The surface this binder covers on its target, a putative NADH dehydrogenase, is made of helices and their neighboring loops. It mixes nonpolar side chains and a tyrosine with a number of charged residues, most of them acidic.

Target sequence: MSEPTSEEAPERMTIVAWSGDLDKMWPTLILGSTGAAYGMRTTIFFTFWGLFPLVRDDVRITGKNTMTKALAGMNRPGISHMKLSKLQMAGAGPWMMKKLARDDKVTDPKELLDMCLELDVNLWPCEMTMEMLGLRQDQLIDGVGTPVGAATALSEMSKSQINLFI

Starting minibinder, 90 residues: SMTRQQMDNLKRKLVREIYDYVDSPEGKGKTLKEVTRRFFKKADAEDPYVKDEDIPRVAIVAWRITLAVKAAIANGLSVEQATEEFMASQ

Backbone model:
């Protein structure tokens, strides 16, 4: 895949990231950063549990309603707190996976997210998920786009040559 | 996939190439994004050992080196010092 020769029409990739699990977020961020390095207009729409890696690590979702409190008790937001979909083992699994990735020169998710920001990957948080969880923009990491809805995400997907739901 | 030595050779080459570019009249004023893309694409196109499975790592390495080189130049380091510091951090 080569860099576009026209400023008007770079190839586009859109990834819908609905899971915040480490083993799913890793390939999402790898594809996002690599697509951007090739010069693609790359967008990641973070929805539902996939939104959690965009929340700052020091934020707790303590909300004022029962559903928000239940979610905060079940799943801690922040990219450093991601769990594995399998082999969670009270945290040993994610720690082992991160150690193996470091030993094998695979970049950890936080660095991949930073690279995405630097290469202008569109990091789009889902508006509905923000409202459900009582999250504000200032609780997200810097450089994340303003919240967007499904219509905006679908519009971007309709213009994208590559569409992934991870 | 690339061996450790092949990747280390690519890293050393990229530090020198990126340093020389950023320090040149053409490269001054280029953003991190522009330099990263330029040298990632160059490495992908030219290095005989880069395979498909190495591509994400090469992109990340190009980005890391661009960050390190811009900092090194800002701190008055030579290309040799920048290379030594980068390789020590790996």
């Amino acid at each position: 895949m080569s860099e576009p020769t026209s400023e008007e029409a770079p190839e586009r990739m859109t990834i819908v990231a609905w899971s915040g699990d480490l083993d799913k977020m890793w390939p999402t961020l790898i594809l996002g950063s690599t697509g951007a390095a090739y010069g693609m207009r790359t967008t990641i729409f973070f929805t539902f549990w996939g939104l959690f890696p965009l929340v700052r690590d020091d934020v707790r979702i303590t909300g004022k309603n029962t559903m928000t409190k239940a979610l905060a008790g079940m799943n801690r937001p922040g990219i450093s707190h991601m769990k594995l979909s399998k082999l969670q083992m009270a945290g040993a699994g994610p720690w082992m996976m991160k150690k193996l990735a470091r030993d094998d020169k695979v970049t950890d998710p936080k660095e991949l997210l930073d690279m995405c920001l630097e290469l202008d990957v569109n990091l789009w948080p889902c508006e509905m998920t923000m409202e459900m969880l009582g999250l504000r923009q200032d609780q997200l990491i810097d450089g994340v786009g303003t919240p967007v809805g499904a219509a905006t995400a679908l519009s971007e997907m309709s213009k994208s040559q590559i569409n992934l739901f991870i | 996939s690339m061996t450790r030595q092949q990747m280390d050779n690519l890293k050393r080459k990229l530090v020198r190439e990126i340093y020389d570019y950023v320090d040149s009249p053409e490269g001054k004023g280029k953003t991190l994004k522009e330099v990263t893309r330029r040298f990632f694409k160059k490495a992908d196109a030219e290095d005989p050992y880069v395979k498909d499975e190495d591509i994400p790592r090469v992109a990340i390495v190009a980005w890391r080196i661009t960050l390190a080189v811009k900092a090194a130049i800002a701190n008055g380091l030579s290309v040799e010092q920048a290379t030594e510091e980068f390789m020590a951090s790996q």

The binder meets this surface mainly through its second and third helices. Each mutant is compared with the parent, meaning the best design so far, and every mutation is in the binder. All structures, and every gain, loss or tie described here, are computational estimates rather than measurements.

Is the P56V mutant a better binder than the parent, here the starting design?

Result: No, it is predicted to be a poorer one. P56, in the binder's third helix, rests against target I30, and valine does too. The contacts alone do not explain the loss, though proline's compact ring or its restraint on the backbone may matter.

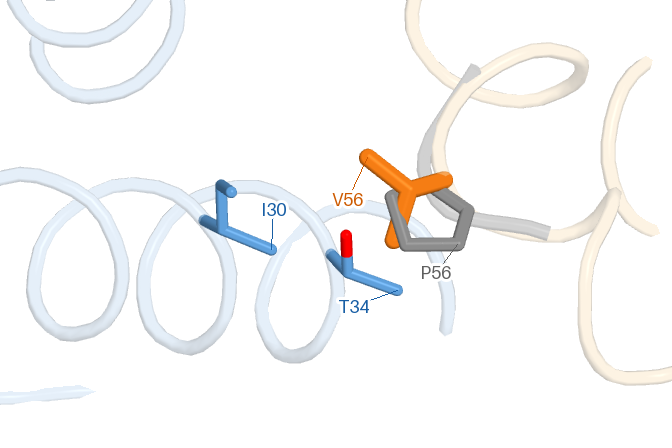
P56V with target I30 and T34, showing the old side chain in gray, the new one in orange and target residues in blue. Each close-up shows one of several predicted models, with close polar atoms joined by dashes; the text goes by what most predictions agree on, which may be fewer bonds.

What is the verdict on R64Y?

Result: Strongly detrimental to predicted binding. R64, in the binder's third helix, forms a hydrogen bond with target T107 and a salt bridge with target E111. With tyrosine there, the binder cannot be placed reliably on the target. Removing the positive charge that pairs with E111 is a plausible cause.

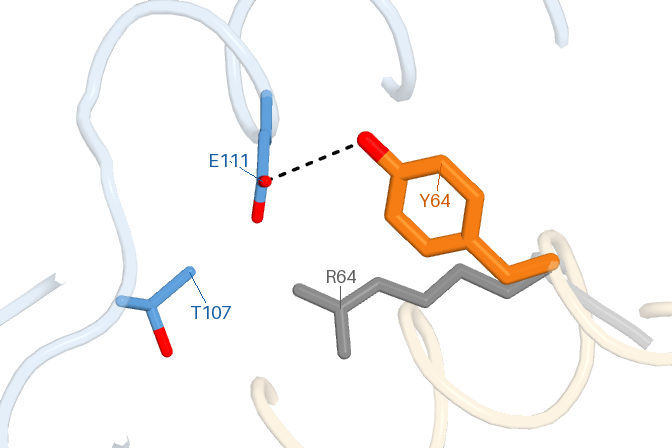
R64Y with target T107 and E111.

Would the binder hold the target more firmly with R4Q?

Result: No, it is expected to hold about as firmly as before. R4, in the binder's first helix, lies near the similarly charged target K105, while glutamine makes no lasting contact. Any repulsion between the two positive charges seems to cost little, and the parent stays unchanged.

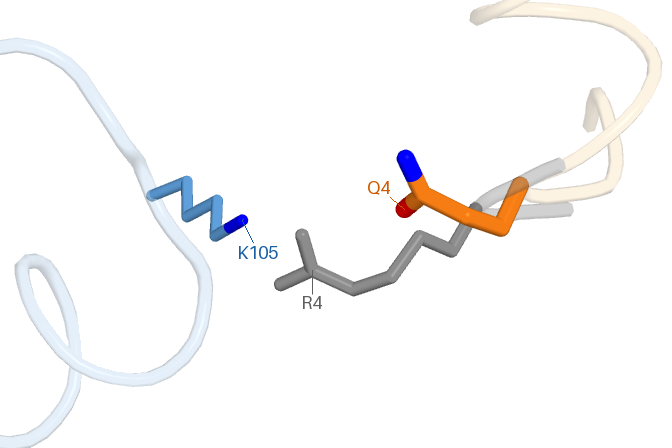
R4Q with target K105.

Does the R64E mutant bind less or more avidly than the parent?

Result: Far less avidly, by prediction. Arginine's hydrogen bond to target T107 and salt bridge to target E111 both disappear, and a negative side chain now sits near E111. Turning an attraction into a repulsion probably contributes to the drop.

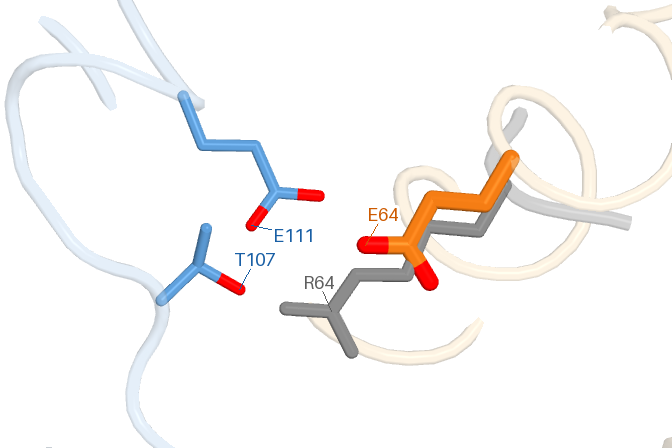
R64E with target T107 and E111.

Does A59Y make a better binder than the parent?

Result: No, its computed binding is much poorer. A59, in the binder's third helix, only grazes target A37 and M115, and the tyrosine mutant has no dependable bound arrangement. The likely reading is that a space that accepts a methyl group cannot take an aromatic ring.

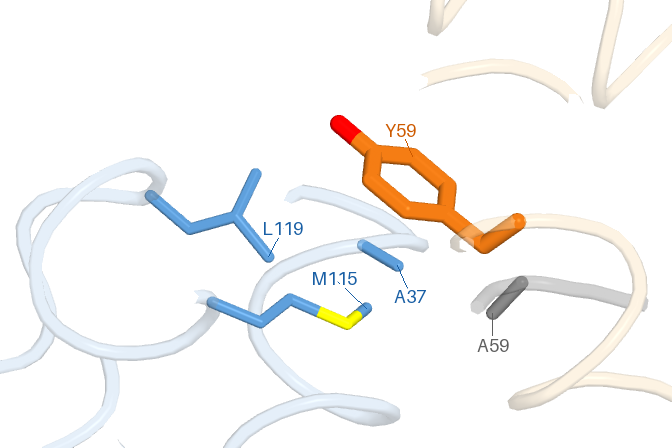
A59Y with target A37, M115 and L119.

How should P56T be judged?

Result: Detrimental in the prediction. Threonine keeps the contact with target I30 and adds a hydrogen bond to target T34, so an extra bond is no guarantee of a gain. Like valine, threonine branches close to the backbone and lacks proline's ring, which suggests that shape or rigidity counts for more here.

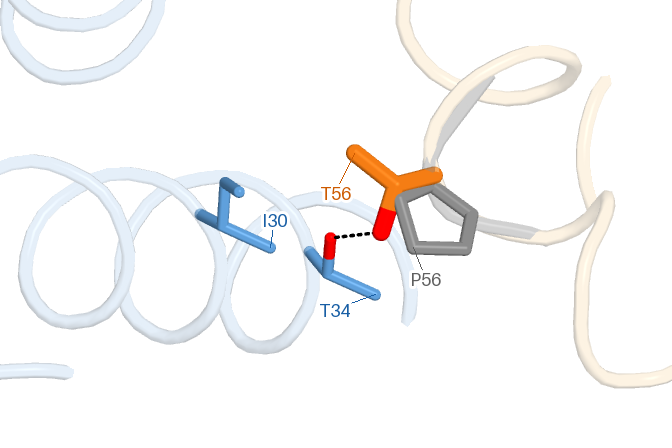
P56T with target I30 and T34.

Would R64K give a firmer hold on the target?

Result: No, the modelled hold is about as firm as before. Lysine keeps the salt bridge with target E111 but loses the hydrogen bond to target T107. Set beside the tyrosine and glutamate mutants, this points to positive charge as the essential feature. The parent keeps its arginine.

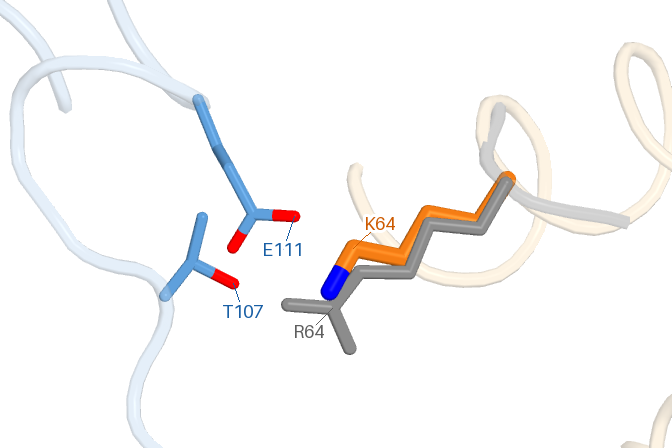
R64K with target T107 and E111.

Is the target bound less or more avidly by the F40M mutant?

Result: Less avidly, as computed. F40, in the binder's second helix, lies against target A37 and Y38. Methionine reaches both, but elsewhere binder W63 loses contact with target D114. The flat, rigid ring may seat the binder better than a flexible chain does.

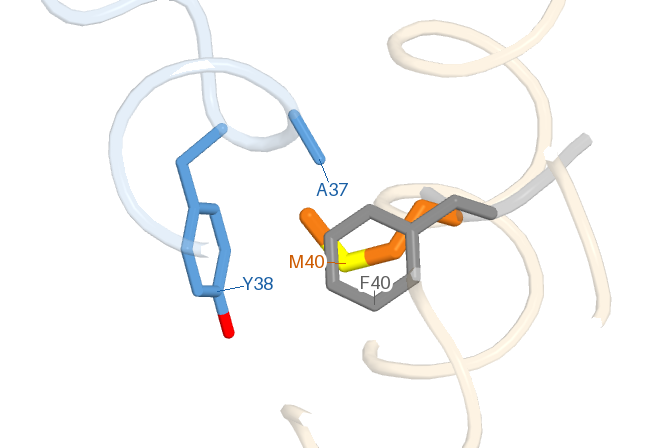
F40M with target A37 and Y38.

Is the I60F version a better binder than the parent?

Result: No, they are predicted to be on par. I60, in the binder's third helix, nestles against target T107, L112 and M115. Phenylalanine keeps T107 and M115 and trades L112 for target E111, which binder W63 no longer touches. The site appears to accommodate a larger nonpolar group without profiting from it, and isoleucine stays.

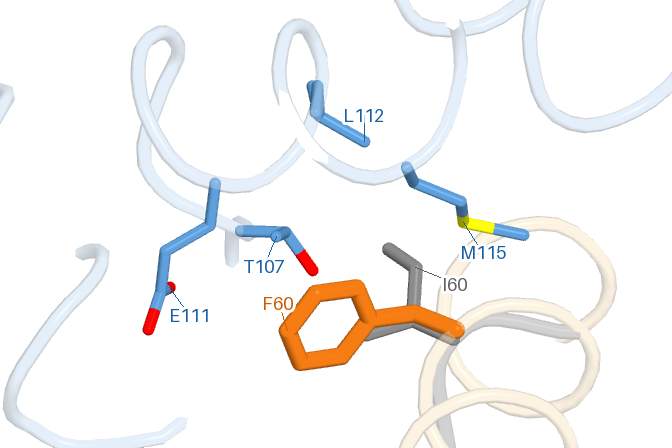
I60F with target T107, E111, L112 and M115.

What is the verdict on L32I?

Result: Beneficial for predicted binding. Position 32 is in the binder's second helix, and both leucine and isoleucine lean on target E118, so the contacts do not reveal the reason. Moving the branch closer to the backbone may improve the fit against the nonpolar stem of the glutamate. This mutant becomes the parent.

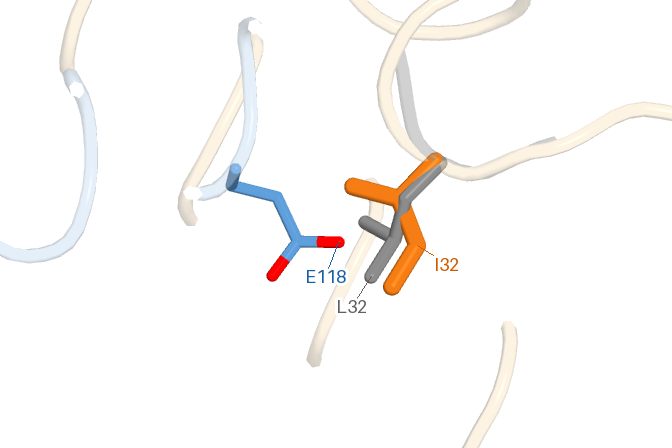
L32I with target E118.

With I60D added, would the binder grip more firmly?

Result: No, it is expected to grip far less firmly. In the current parent, I60 sits against target L112 and M115, whereas the aspartate mutant yields no trustworthy model of the complex. Burying a charge against these side chains is probably costly, a penalty that neither isoleucine nor phenylalanine pays.

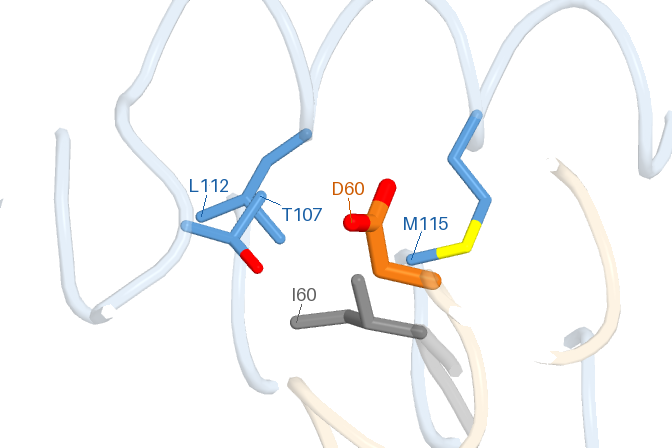
I60D with target T107, L112 and M115.

Does K41G make binding less or more avid?

Result: It is about equally avid in the prediction. K41, in the binder's second helix, lies along target Y38 and hydrogen bonds to its backbone, while glycine keeps no stable contact. These interactions seem dispensable, perhaps because other binder residues also engage Y38. The mutation is not carried forward.

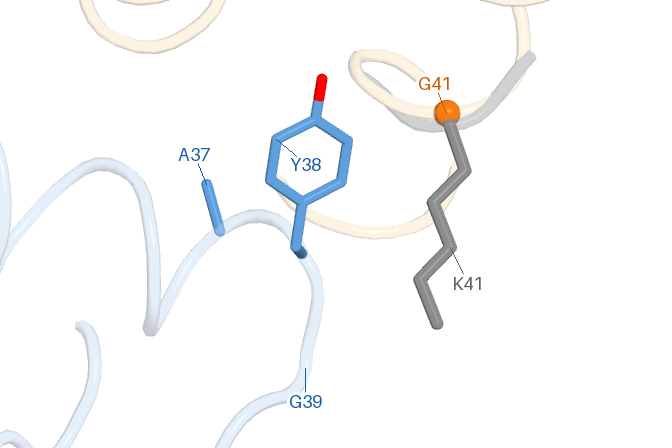
K41G with target A37, Y38 and G39.

Is the R64W mutant a better binder than the parent?

Result: No, it is predicted to be far poorer. Tryptophan hydrogen bonds to target E111, but the salt bridge and the bond to target T107 are gone, and binder W63 loses its contact with E111. A bulky, neutral hydrogen bond donor apparently cannot replace the charge of arginine or lysine.

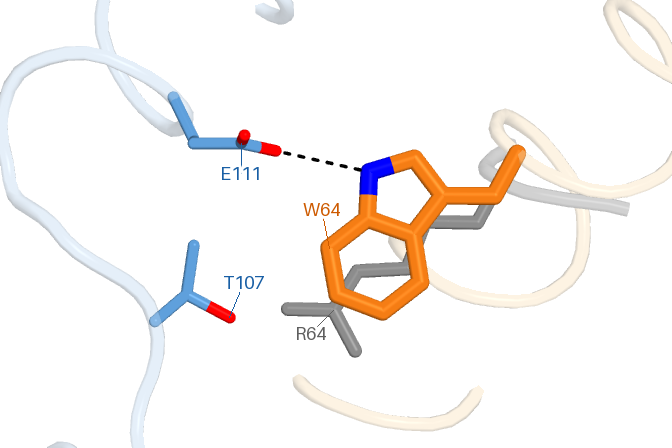
R64W with target T107 and E111.

How does I55A fare?

Result: Its computed effect is neutral. I55, in the binder's third helix, presses on target Y38, which alanine only brushes. That packing seems to add little to the interface. The parent retains isoleucine.

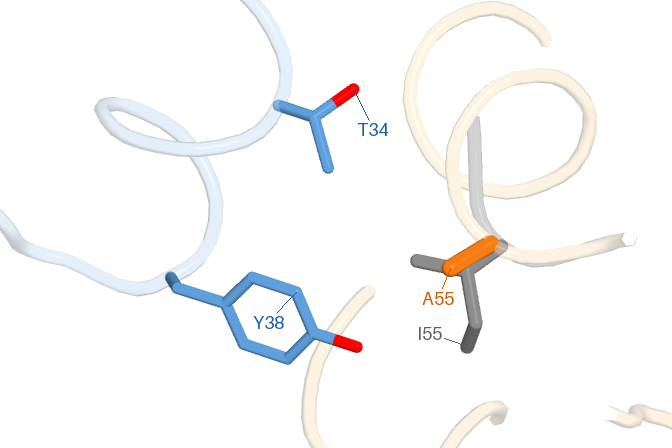
I55A with target T34 and Y38.

Would the binder hold on more firmly with I32A?

Result: No, less firmly, according to the prediction. Alanine still touches target E118, but offers less nonpolar surface than isoleucine. Since leucine also trails isoleucine, both size and shape probably matter at this position. I32 stays.

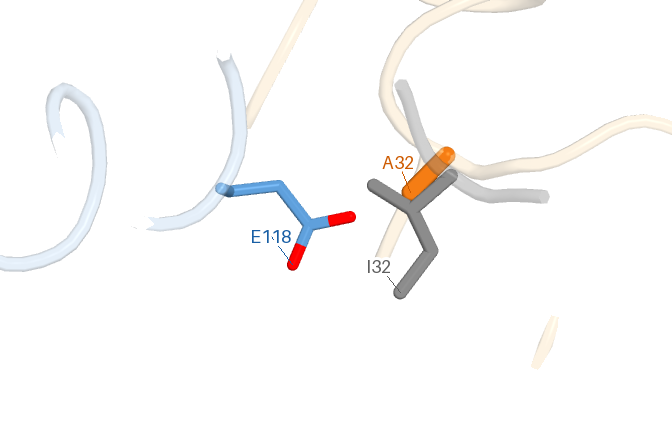
I32A with target E118.

Does the Q90E mutant bind less or more avidly than the parent?

Result: About as avidly, as modelled. Q90, in the loop at the binder's C terminus, makes only glancing contact with target K105. Glutamate could in principle pair with that lysine, but forms no persistent contact, possibly because the chain end is mobile. The parent is unchanged.

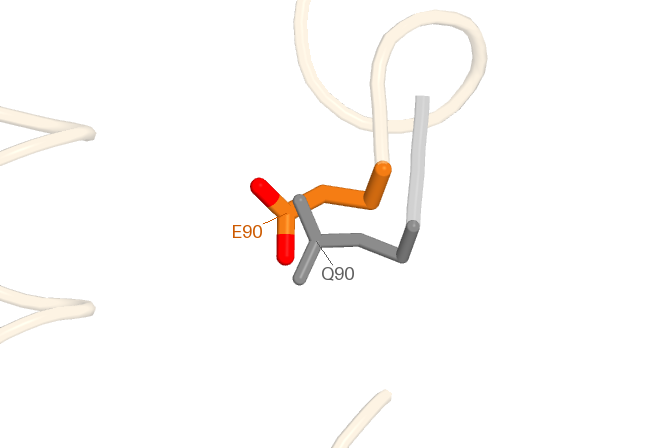
Q90E, with no target residue near enough to be drawn.

Is the R37Q version a better binder than the parent?

Result: Yes, it is predicted to be the better binder. R37, in the binder's second helix, hydrogen bonds to the backbone of target A36 and touches target A37 and G39. Glutamine keeps the bond and the A37 contact and lets go of G39. No new contact accounts for the gain, but a shorter, neutral side chain may make the same bond at a lower cost in lost motion and displaced water. This mutation is kept.

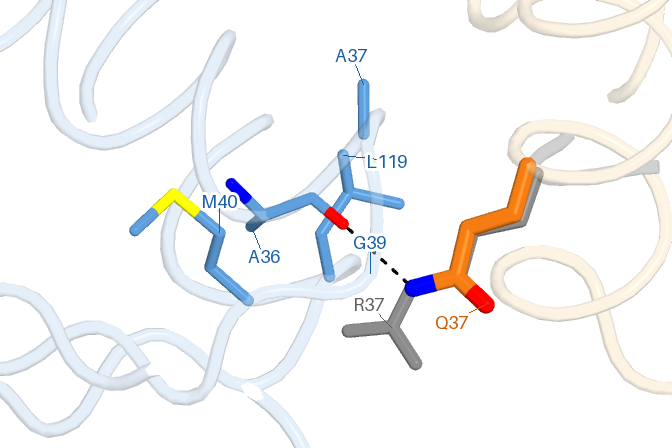
R37Q with target A36, A37, G39, M40 and L119.

The best design overall carries L32I and R37Q. It is predicted to bind far better than the starting design, and its interface is modelled with confidence.

Final sequence: SMTRQQMDNLKRKLVREIYDYVDSPEGKGKTIKEVTQRFFKKADAEDPYVKDEDIPRVAIVAWRITLAVKAAIANGLSVEQATEEFMASQ

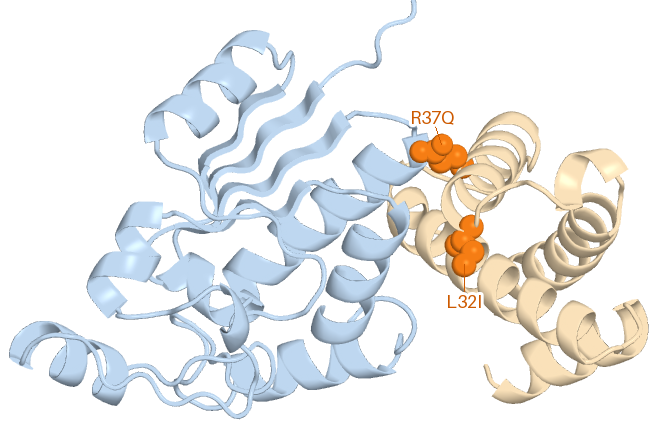
The whole final complex, with the target in pale blue, the binder in pale orange and the side chains changed by L32I and R37Q as orange spheres.

What does this target want from a binder?

On the binder's third helix, the predictions favor a positive charge at position 64 opposite target E111. Arginine and lysine both serve, while glutamate, tyrosine and tryptophan are heavily penalized. They favor a nonpolar side chain at 60, isoleucine or phenylalanine, against target M115, with aspartate to be avoided. Position 59 fares much better as a small alanine than as a tyrosine, and 56 fares better as proline, against target I30, than as valine or threonine.

On the second helix, they favor isoleucine at 32 against target E118, glutamine over arginine at 37 for the bond to the backbone of target A36, and phenylalanine over methionine at 40 against target A37 and Y38.

Other binder residues complete the modelled interface, although no mutant tests them: K33 pairs with target D120, T36 rests on target L119, D44 hydrogen bonds to target Y38, and W63 spans target E111, D114, M115 and E118. Binder positions 4, 41, 55 and 90 each tolerate the one substitution tried, so the predictions leave more freedom there.